# Shaping a nanobody against an NTF2-related export protein

The target is an NTF2-related export protein from Mortierellaceae: MSDPLRAHIEIAATAADQFMNVYYNLHDTKREFLGRLYRDSSAILWNGNAYSGVKPFSEFIEKLPKSEHTVECYDAHPLPTADPNGAASLILNVSGTVQYKNEKSKRVFSQCFVLSMEGTSGTFYIWSDCFRFV

The starting nanobody, numbered sequentially along its chain, is: EVQLVESGGGLVQPGRSLTLSCAASGFRLVTYTAGWYRQAPGKQRELVAAIGIGSTDYADSVKGRFTISRDNAKNSIYLQMNSLRPEDTALYYCAARQFGFFEEETYWGQGTQVTVSS

A model of the two together, with the target as the first chain:
């Protein structure tokens, strides 16, 4: 395996682990900070509803009831082609359940992220987020 | 135990070239963004070149003359400095920061002096 391919795999694994340690806990306990993971350019689809820009999406998620996410499984894989700007990208598929404060039953969800590094800064962000109750 | 050690600085005549090296120890550079900064006497430290994953960025004053590169097998980054000018005289620092979703701490080397004079 060439050195460049190994680097992409290692970076993807590192980014995915960091993301999974943070995202759902942030969503559940410090939701007001969730928007920091996104950019105005992020492509966001939530149960078929598109959001353009961090502010409209943040306003939407702040109105959701208090939640408790439980991740059942996830898979991460580096994307076959590099970001045109040379940044590393990975796809991250998550399955789990979410319990909303005012609901008796948990909802099953599926969520797919594309995570990308912003230039040379070393900061990853959510390039794409597709969430759906299943 | 994290260390960045620069080498390759020295005194050179204008128009000549130098290659700076920065060796990392105590961590794997492959999961870090890294770069070179410089500080001339009485001035603030400024970015010279940065390298991420497949991407590079350069200060306008060095574009076309300097090239940053990374060798993950040697756990090192390099700065090839061509067509050196007296205004490139500075203490050059290697820096690295781990990839993440929030700001991570930046590690710095001790610096290597580059002096360009006739």
């Amino acid at each position: 395996m060439s050195d460049p391919l190994r680097a992409h795999i290692e970076i993807a694994a590192t980014a995915a682990d960091q993301f999974m340690n943070v995202y759902y806990n942030l969503h559940d306990t410090k939701r007001e900070f969730l928007g920091r993971l996104y950019r105005d350019s992020s492509a966001i689809l939530w149960n078929g509803n598109a959001y353009s820009g961090v502010k409209p999406f943040s306003e939407f998620i702040e109105k959701l009831p208090k939640s408790e996410h439980t991740v059942e499984c996830y898979d991460a894989h580096p994307l076959p082609t590099a970001d045109p700007n040379g940044a590393a990208s990975l796809i991250l598929n998550v399955s789990g359940t979410v319990q909303y404060k005012n609901e008796k039953s948990k909802r099953v969800f599926s969520q797919c992220f594309v995570l990308s590094m912003e230039g040379t800064s070393g900061t990853f962000y959510i390039w794409s987020d597709c969430f759906r109750f299943v | 135990e994290v260390q960045l050690v620069e080498s390759g600085g020295g005194l050179v005549q204008p128009g000549r070239s130098l290659t700076l090296s920065c060796a990392a120890s105590g961590f794997r550079l492959v999961t870090y963004t890294a770069g070179w900064y410089r500080q001339a006497p009485g001035k603030q430290r400024e970015l010279v070149a940065a390298i991420g994953i497949g991407s590079t960025d350069y200060a306008d004053s060095v574009k076309g003359r300097f090239t940053i590169s990374r060798d993950n097998a040697k756990n090192s980054i390099y700065l090839q400095m061509n067509s050196l000018r007296p205004e490139d005289t500075a203490l050059y620092y290697c820096a690295a920061r781990q990839f993440g979703f929030f700001e991570e701490e930046t590690y710095w080397g001790q610096g290597t002096q580059v002096t360009v004079s006739s």

Every structure and binding outcome here is computed rather than measured.

## Step 1: G52L

The binder's G52, in CDR2, only grazes the target's M117 and T120. With G52L, predicted binding is probably indistinguishable from that of the starting design, which remains the baseline. Leucine packs against these same residues, but neighboring I53 trades target A88 and M117 for H8, so gains and losses may cancel.

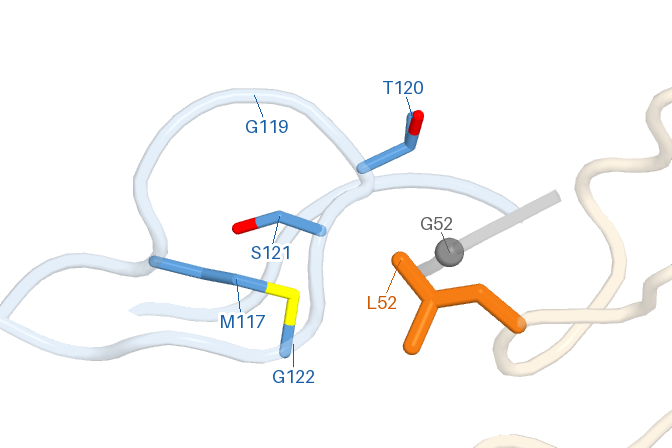
G52L beside target M117 and T120, with the old side chain gray, the new one orange and target residues blue. These views use one predicted model apiece and draw its polar contacts as dashes; a bond that most other predictions lack is treated as absent in the text.

## Step 2: G52S, G54R and G100D

These replacements remove binder glycines: G52 near target M117 and T120, G54 near target G86, and CDR3's G100, which hydrogen-bonds backbone to backbone with target G122 and F124. Once they are introduced, the predicted interaction weakens sharply, and the baseline stands. No reliable pose emerges. Added bulk or lost flexibility could be responsible, but no single replacement can be blamed.

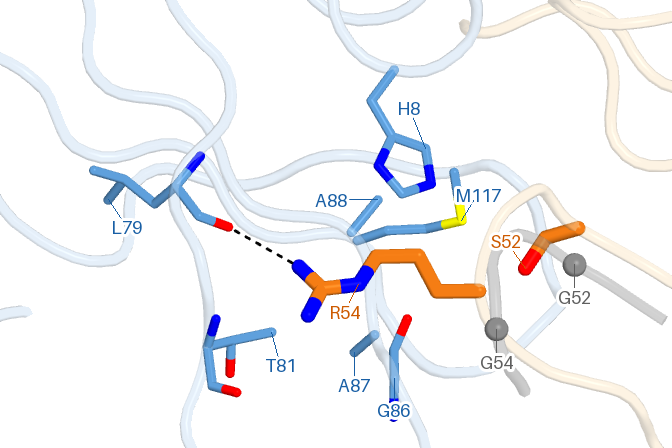
G54R and G52S with target G86, A88 and M117.

## Step 3: R97A

The binder's R97, in CDR3, hydrogen-bonds to the backbone of target S121. As far as predicted binding goes, R97A is severely detrimental and is discarded. The complex cannot be modelled with confidence. Alanine lacks arginine's reach and charge, which may serve the contact or support the loop's shape.

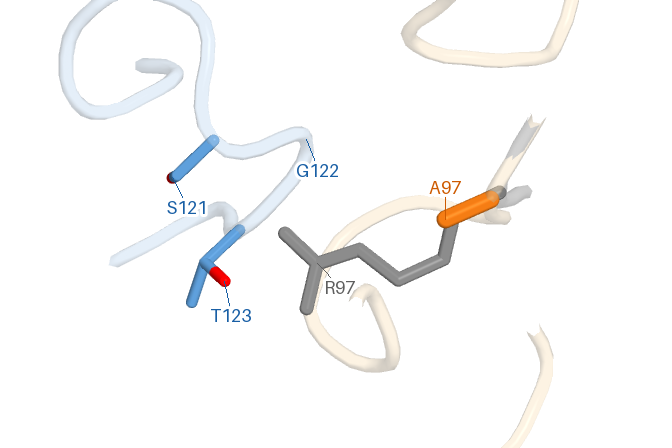
R97A laid onto the earlier design's pose, beside target S121, G122 and T123.

## Step 4: V30A, S55L and F101Y

Binder V30, in CDR1, rests on target A7 and E10, and binder S55 hydrogen-bonds to the backbone of target G119. The binder's F101 sits among target F19, L37, L115, F124 and Y125. The triple replacement is predicted to bind far more loosely than the baseline, which stays. Its placement is uncertain. Burying tyrosine's hydroxyl among nonpolar groups may be costly, although that effect is not isolated.

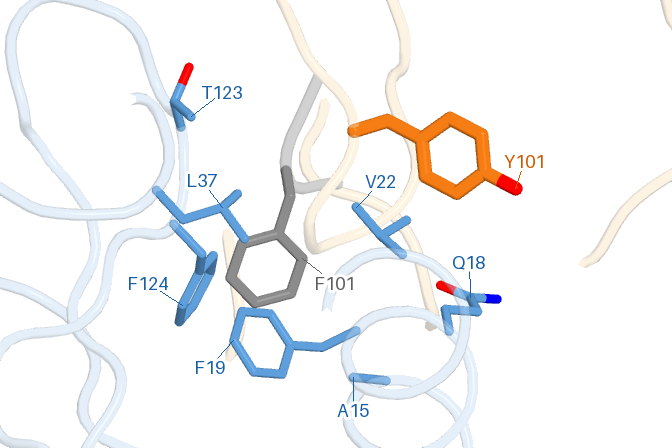
F101Y among target F19, V22, L37 and F124.

## Step 5: R28Y, G54T and R97Y

Binder R28 forms a salt bridge with target E10, while G54 skirts target G86 and R97 bonds to target S121. With the three replacements, the modelled interaction weakens greatly, and none is kept. There is no dependable pose to inspect, but tyrosine cannot form the salt bridge, and position 97 again loses its charge.

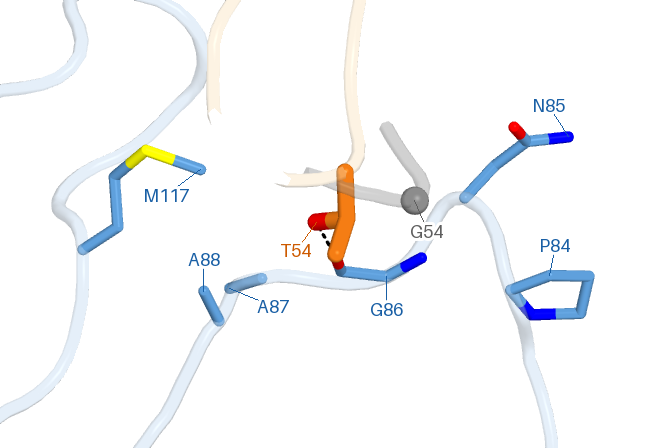
G54T beside target N85, G86 and A87.

## Step 6: I53V, R97K and F99M

Binder I53 contacts target I11, A88 and M117, and R97 bonds to target S121. The binder's F99 lies against target I11, M117, G122 and F124, with a backbone hydrogen bond to Q18. For predicted binding, the combination is beneficial, and it becomes the baseline.

The new residues keep the old partners. Binder A50 gains contact with target T120, while binder T33 loses its hydrogen bond there. Smaller or more flexible side chains of similar chemistry may settle more easily, but the contacts do not explain the gain or single out a replacement.

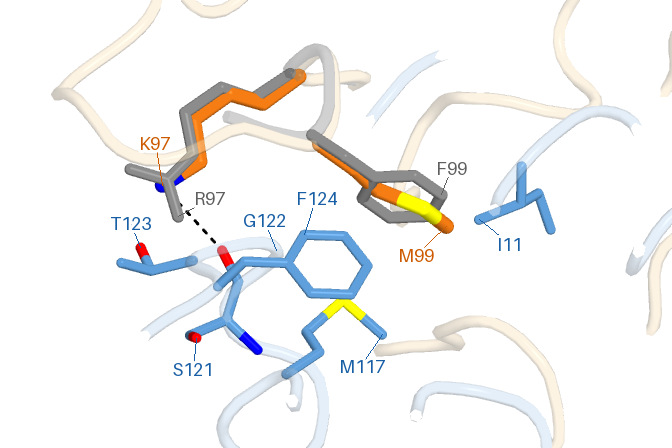
F99M and R97K with target I11, M117, S121 and F124.

## Step 7: Q98P

Binder Q98 only brushes target T14, Q18 and G122. Q98P is expected to bind about as well as the baseline and is not adopted. Proline retains a glancing contact with G122, suggesting that the glutamine side chain contributes little.

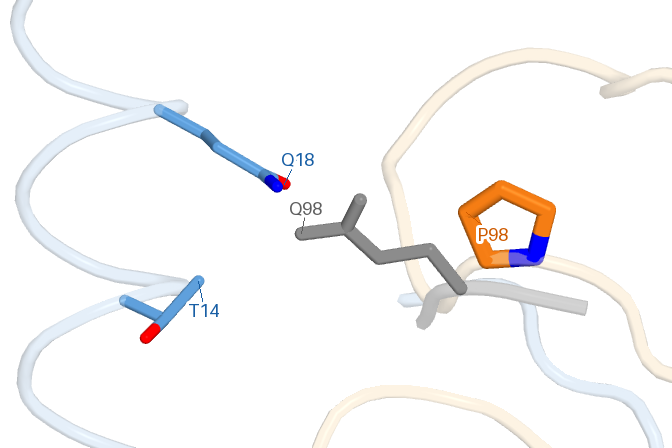
Q98P near target T14 and Q18.

## Step 8: T33H, V53M and F101K

Binder T33 touches target M117 and G122, V53 meets target I11, A88 and M117, and F101 occupies the patch around target F19 and L37. Once all three are replaced, the computed interaction weakens drastically, leaving the baseline in place. No trustworthy pose results. A charged lysine in nonpolar surroundings is a plausible cause, as is crowding by the other replacements.

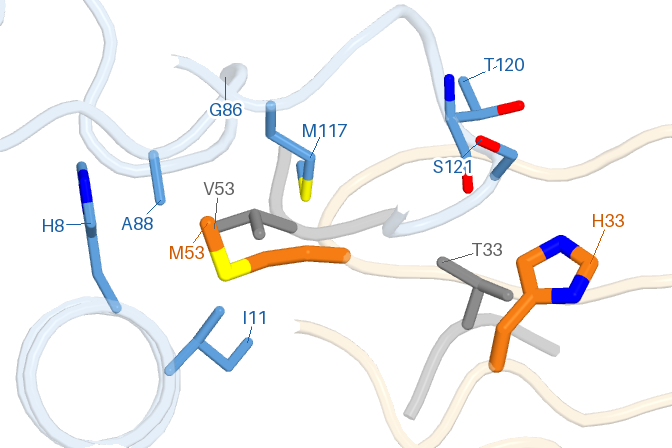
V53M and T33H with target I11, A88, M117 and T120.

## Step 9: E104R

The binder's E104, in CDR3, has no lasting contact with the target. E104R is beneficial for predicted binding and joins the baseline. Arginine hydrogen-bonds to target T123 and the backbone of G122, probably because it offers long reach and donor groups that glutamate lacks. This apparently outweighs losses elsewhere, including the bond from binder K97 to target S121.

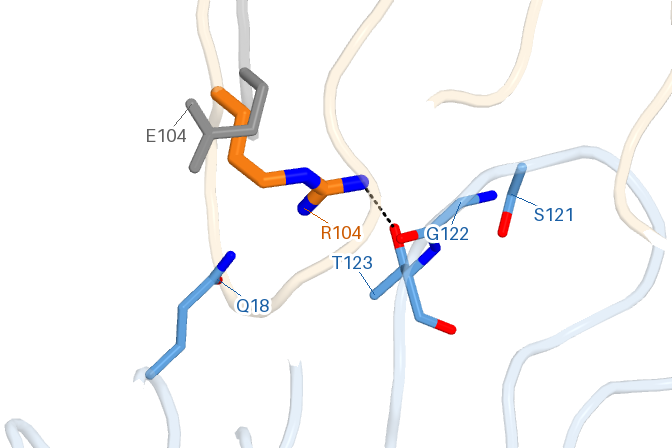
E104R beside target Q18, G122 and T123.

## Step 10: T33H, G54Q and R104N

Binder T33 now rests on target T120 and G122, G54 lies near target G86, and R104 bonds to target G122 and T123. Predicted binding of the variant is much looser, so the baseline holds. The pose shifts, with H33 bonding to the backbone of target T120 and Q54 meeting target P4. The shorter N104 merely grazes target Q18. Losing arginine's bonds probably contributes, though the other replacements may share responsibility.

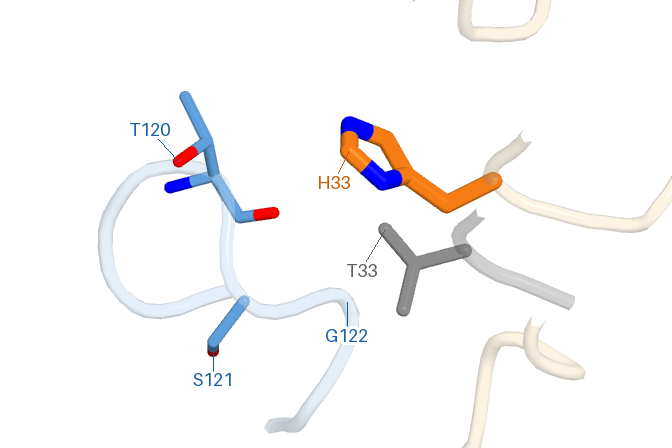
T33H beside target T120, S121 and G122.

## Step 11: G100N

Binder G100 pairs its backbone with target G122 and F124. Once G100N is introduced, the predicted interaction weakens, and glycine is retained. Asparagine preserves the pairing and touches target Q18, but binder R104 loses its hydrogen bonds. Accommodating a side chain here may disturb the rest of CDR3.

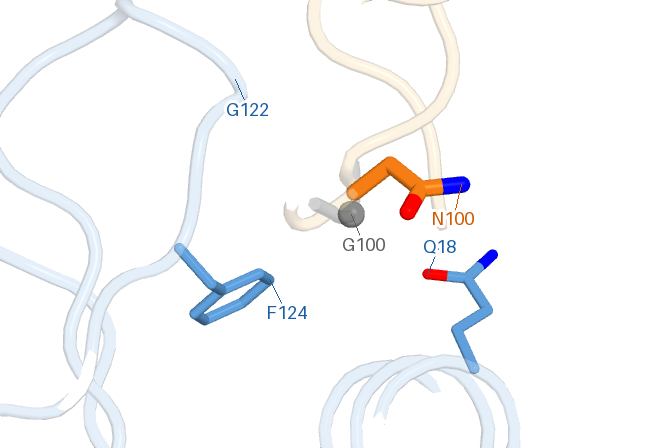
G100N with target Q18, G122 and F124.

## Step 12: G100R

The same binder glycine, paired with target G122 and F124, now becomes arginine. For modelled binding, this is severely detrimental, and it is dropped. The binder has no well-defined placement. Alongside the asparagine and aspartate variants, this suggests that the position needs glycine's small size or backbone freedom.

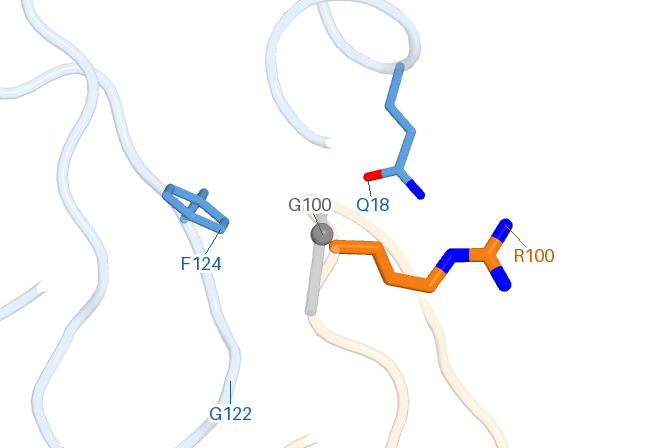
G100R with target Q18, G122 and F124.

## Step 13: S55E

Binder S55, in CDR2, lies against target G119. S55E is predicted to bind more tightly and enters the baseline. Glutamate packs against target G86 and A87 and hydrogen-bonds to the A87 backbone, while the backbones of binder G54 and E55 pair with that of target N85. The benefit probably comes from seating CDR2 along this loop, since no new salt bridge appears.

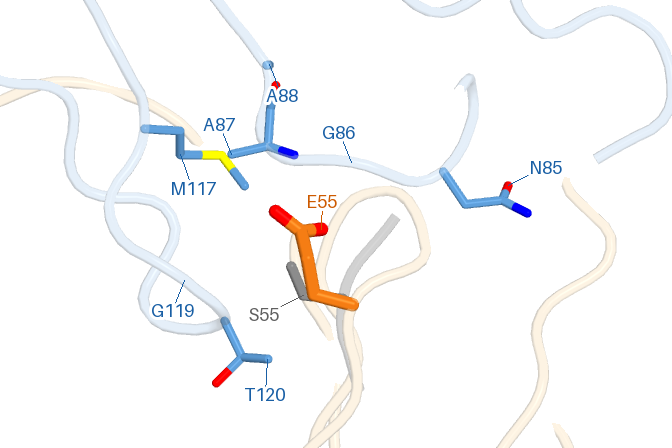
S55E with target N85, G86, A87 and G119.

## Step 14: E55M

Binder E55 engages the target loop from N85 to A87. With methionine in its place, the computed interaction weakens, so glutamate stays. M55 touches target N85, G86, G119 and T120, but CDR2's hydrogen bonds to N85 and A87 disappear. Nonpolar packing seems a poor substitute for them.

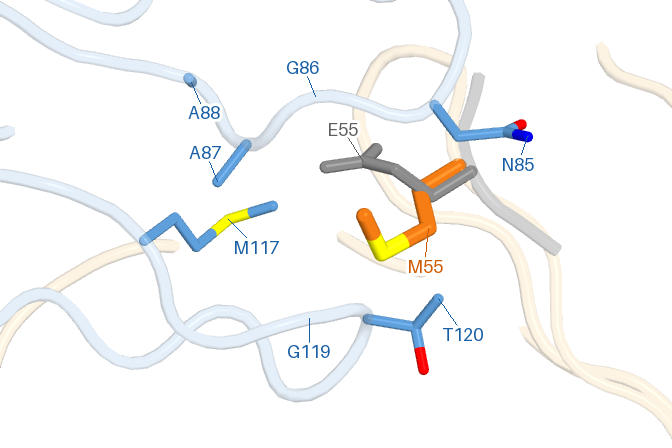
E55M with target N85, G86, G119 and T120.

## Step 15: T56S

Binder T56 makes only marginal contact with target T120. As far as predicted binding goes, T56S is roughly neutral, and the baseline is unchanged. Serine is similarly peripheral. Binder E55 loses its contacts with target A87 at no evident cost, suggesting that the N85 pairing matters more.

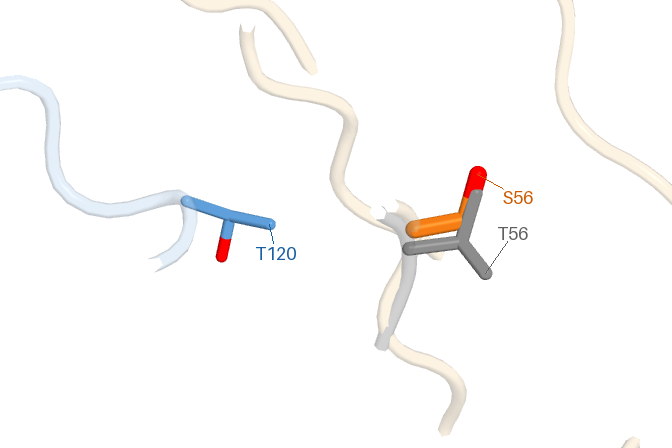
T56S near target T120.

## Step 16: R104E

Binder R104, bonded to target G122 and T123, reverts to glutamate. Binding is expected to be looser than in the baseline, which keeps arginine. E104 only skims target Q18. Binder K97 regains its bond to target S121, but this apparently cannot make up for the lost arginine contacts.

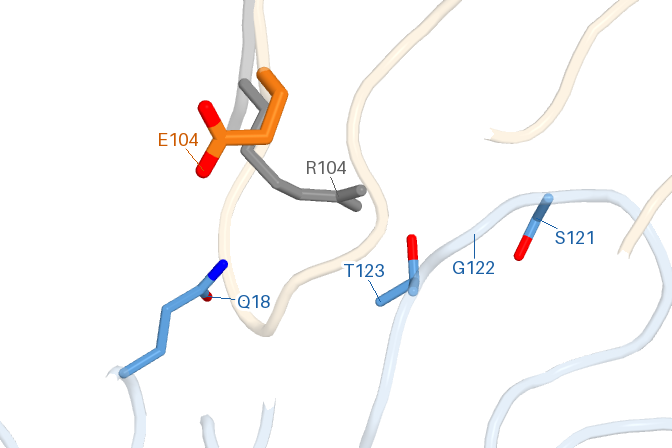
R104E beside target Q18, G122 and T123.

## Step 17: A50Y, I51L and F101N

Binder A50 rests on target T120, which I51 scarcely reaches. The binder's F101 contacts target A15, Q18, F19, L37 and F124. Once these replacements are introduced, the predicted interaction weakens steeply, and they are rejected. The pose is unresolved. Small, polar asparagine may leave the hydrophobic patch uncovered, and tyrosine may crowd T120, but the effects cannot be separated.

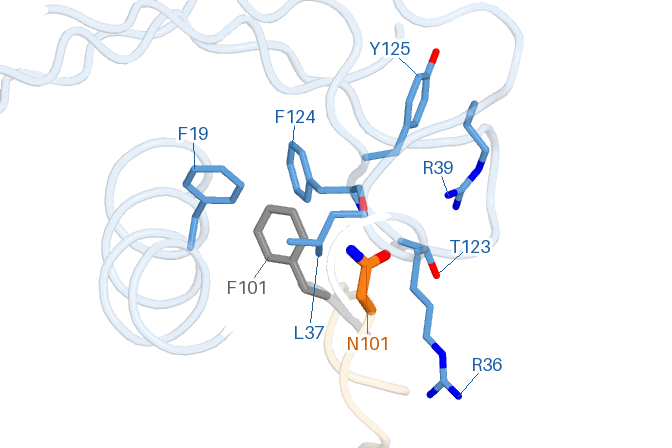
F101N laid onto the earlier design's pose, among target F19, L37, F124 and Y125.

## The resulting design

The best design carries I53V, S55E, R97K, F99M and E104R. It is predicted to bind far better than the starting nanobody, through a confidently modelled interface.

Its sequence is: EVQLVESGGGLVQPGRSLTLSCAASGFRLVTYTAGWYRQAPGKQRELVAAIGVGETDYADSVKGRFTISRDNAKNSIYLQMNSLRPEDTALYYCAAKQMGFFERETYWGQGTQVTVSS

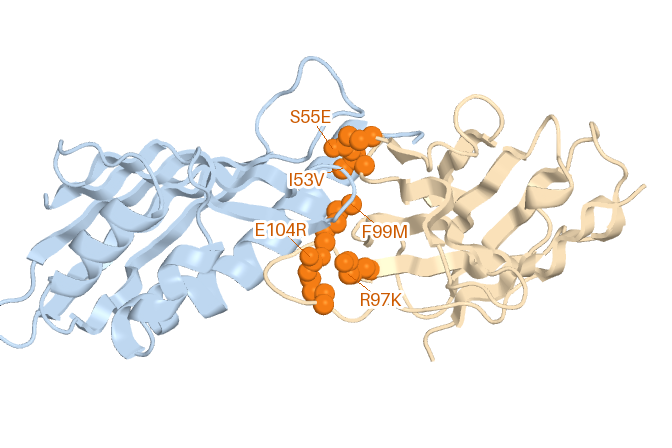
The whole final complex, with the target pale blue, the binder pale orange and side chains that differ from the start as orange spheres.

## What this target wants from a binder

The predictions favor a CDR3 that pairs its backbone with target G122 and F124, with glycine at binder position 100 and arginine at 104 reaching target G122 and T123. Position 97 appears to suit a long basic side chain, arginine or lysine. In CDR2, glutamate at 55 is favored, accompanied by backbone pairing of positions 54 and 55 with target N85.

Nonpolar contacts surround these bonds. Binder M99 covers target I11 and M117, binder F101 and F102 cover the patch around target F19, V22 and L37, and binder V53 meets target A88. CDR1 contributes packing and the salt bridge from R28 to target E10. Keeping this chemistry is consistent with the predictions, although none of these binder positions is tested alone.

The predictions argue most directly against adding a side chain at binder position 100, trimming 97 to alanine, or placing methionine at 55 or glutamate at 104. More tentatively, they discourage polar groups at 101 and added bulk at 33 or 54.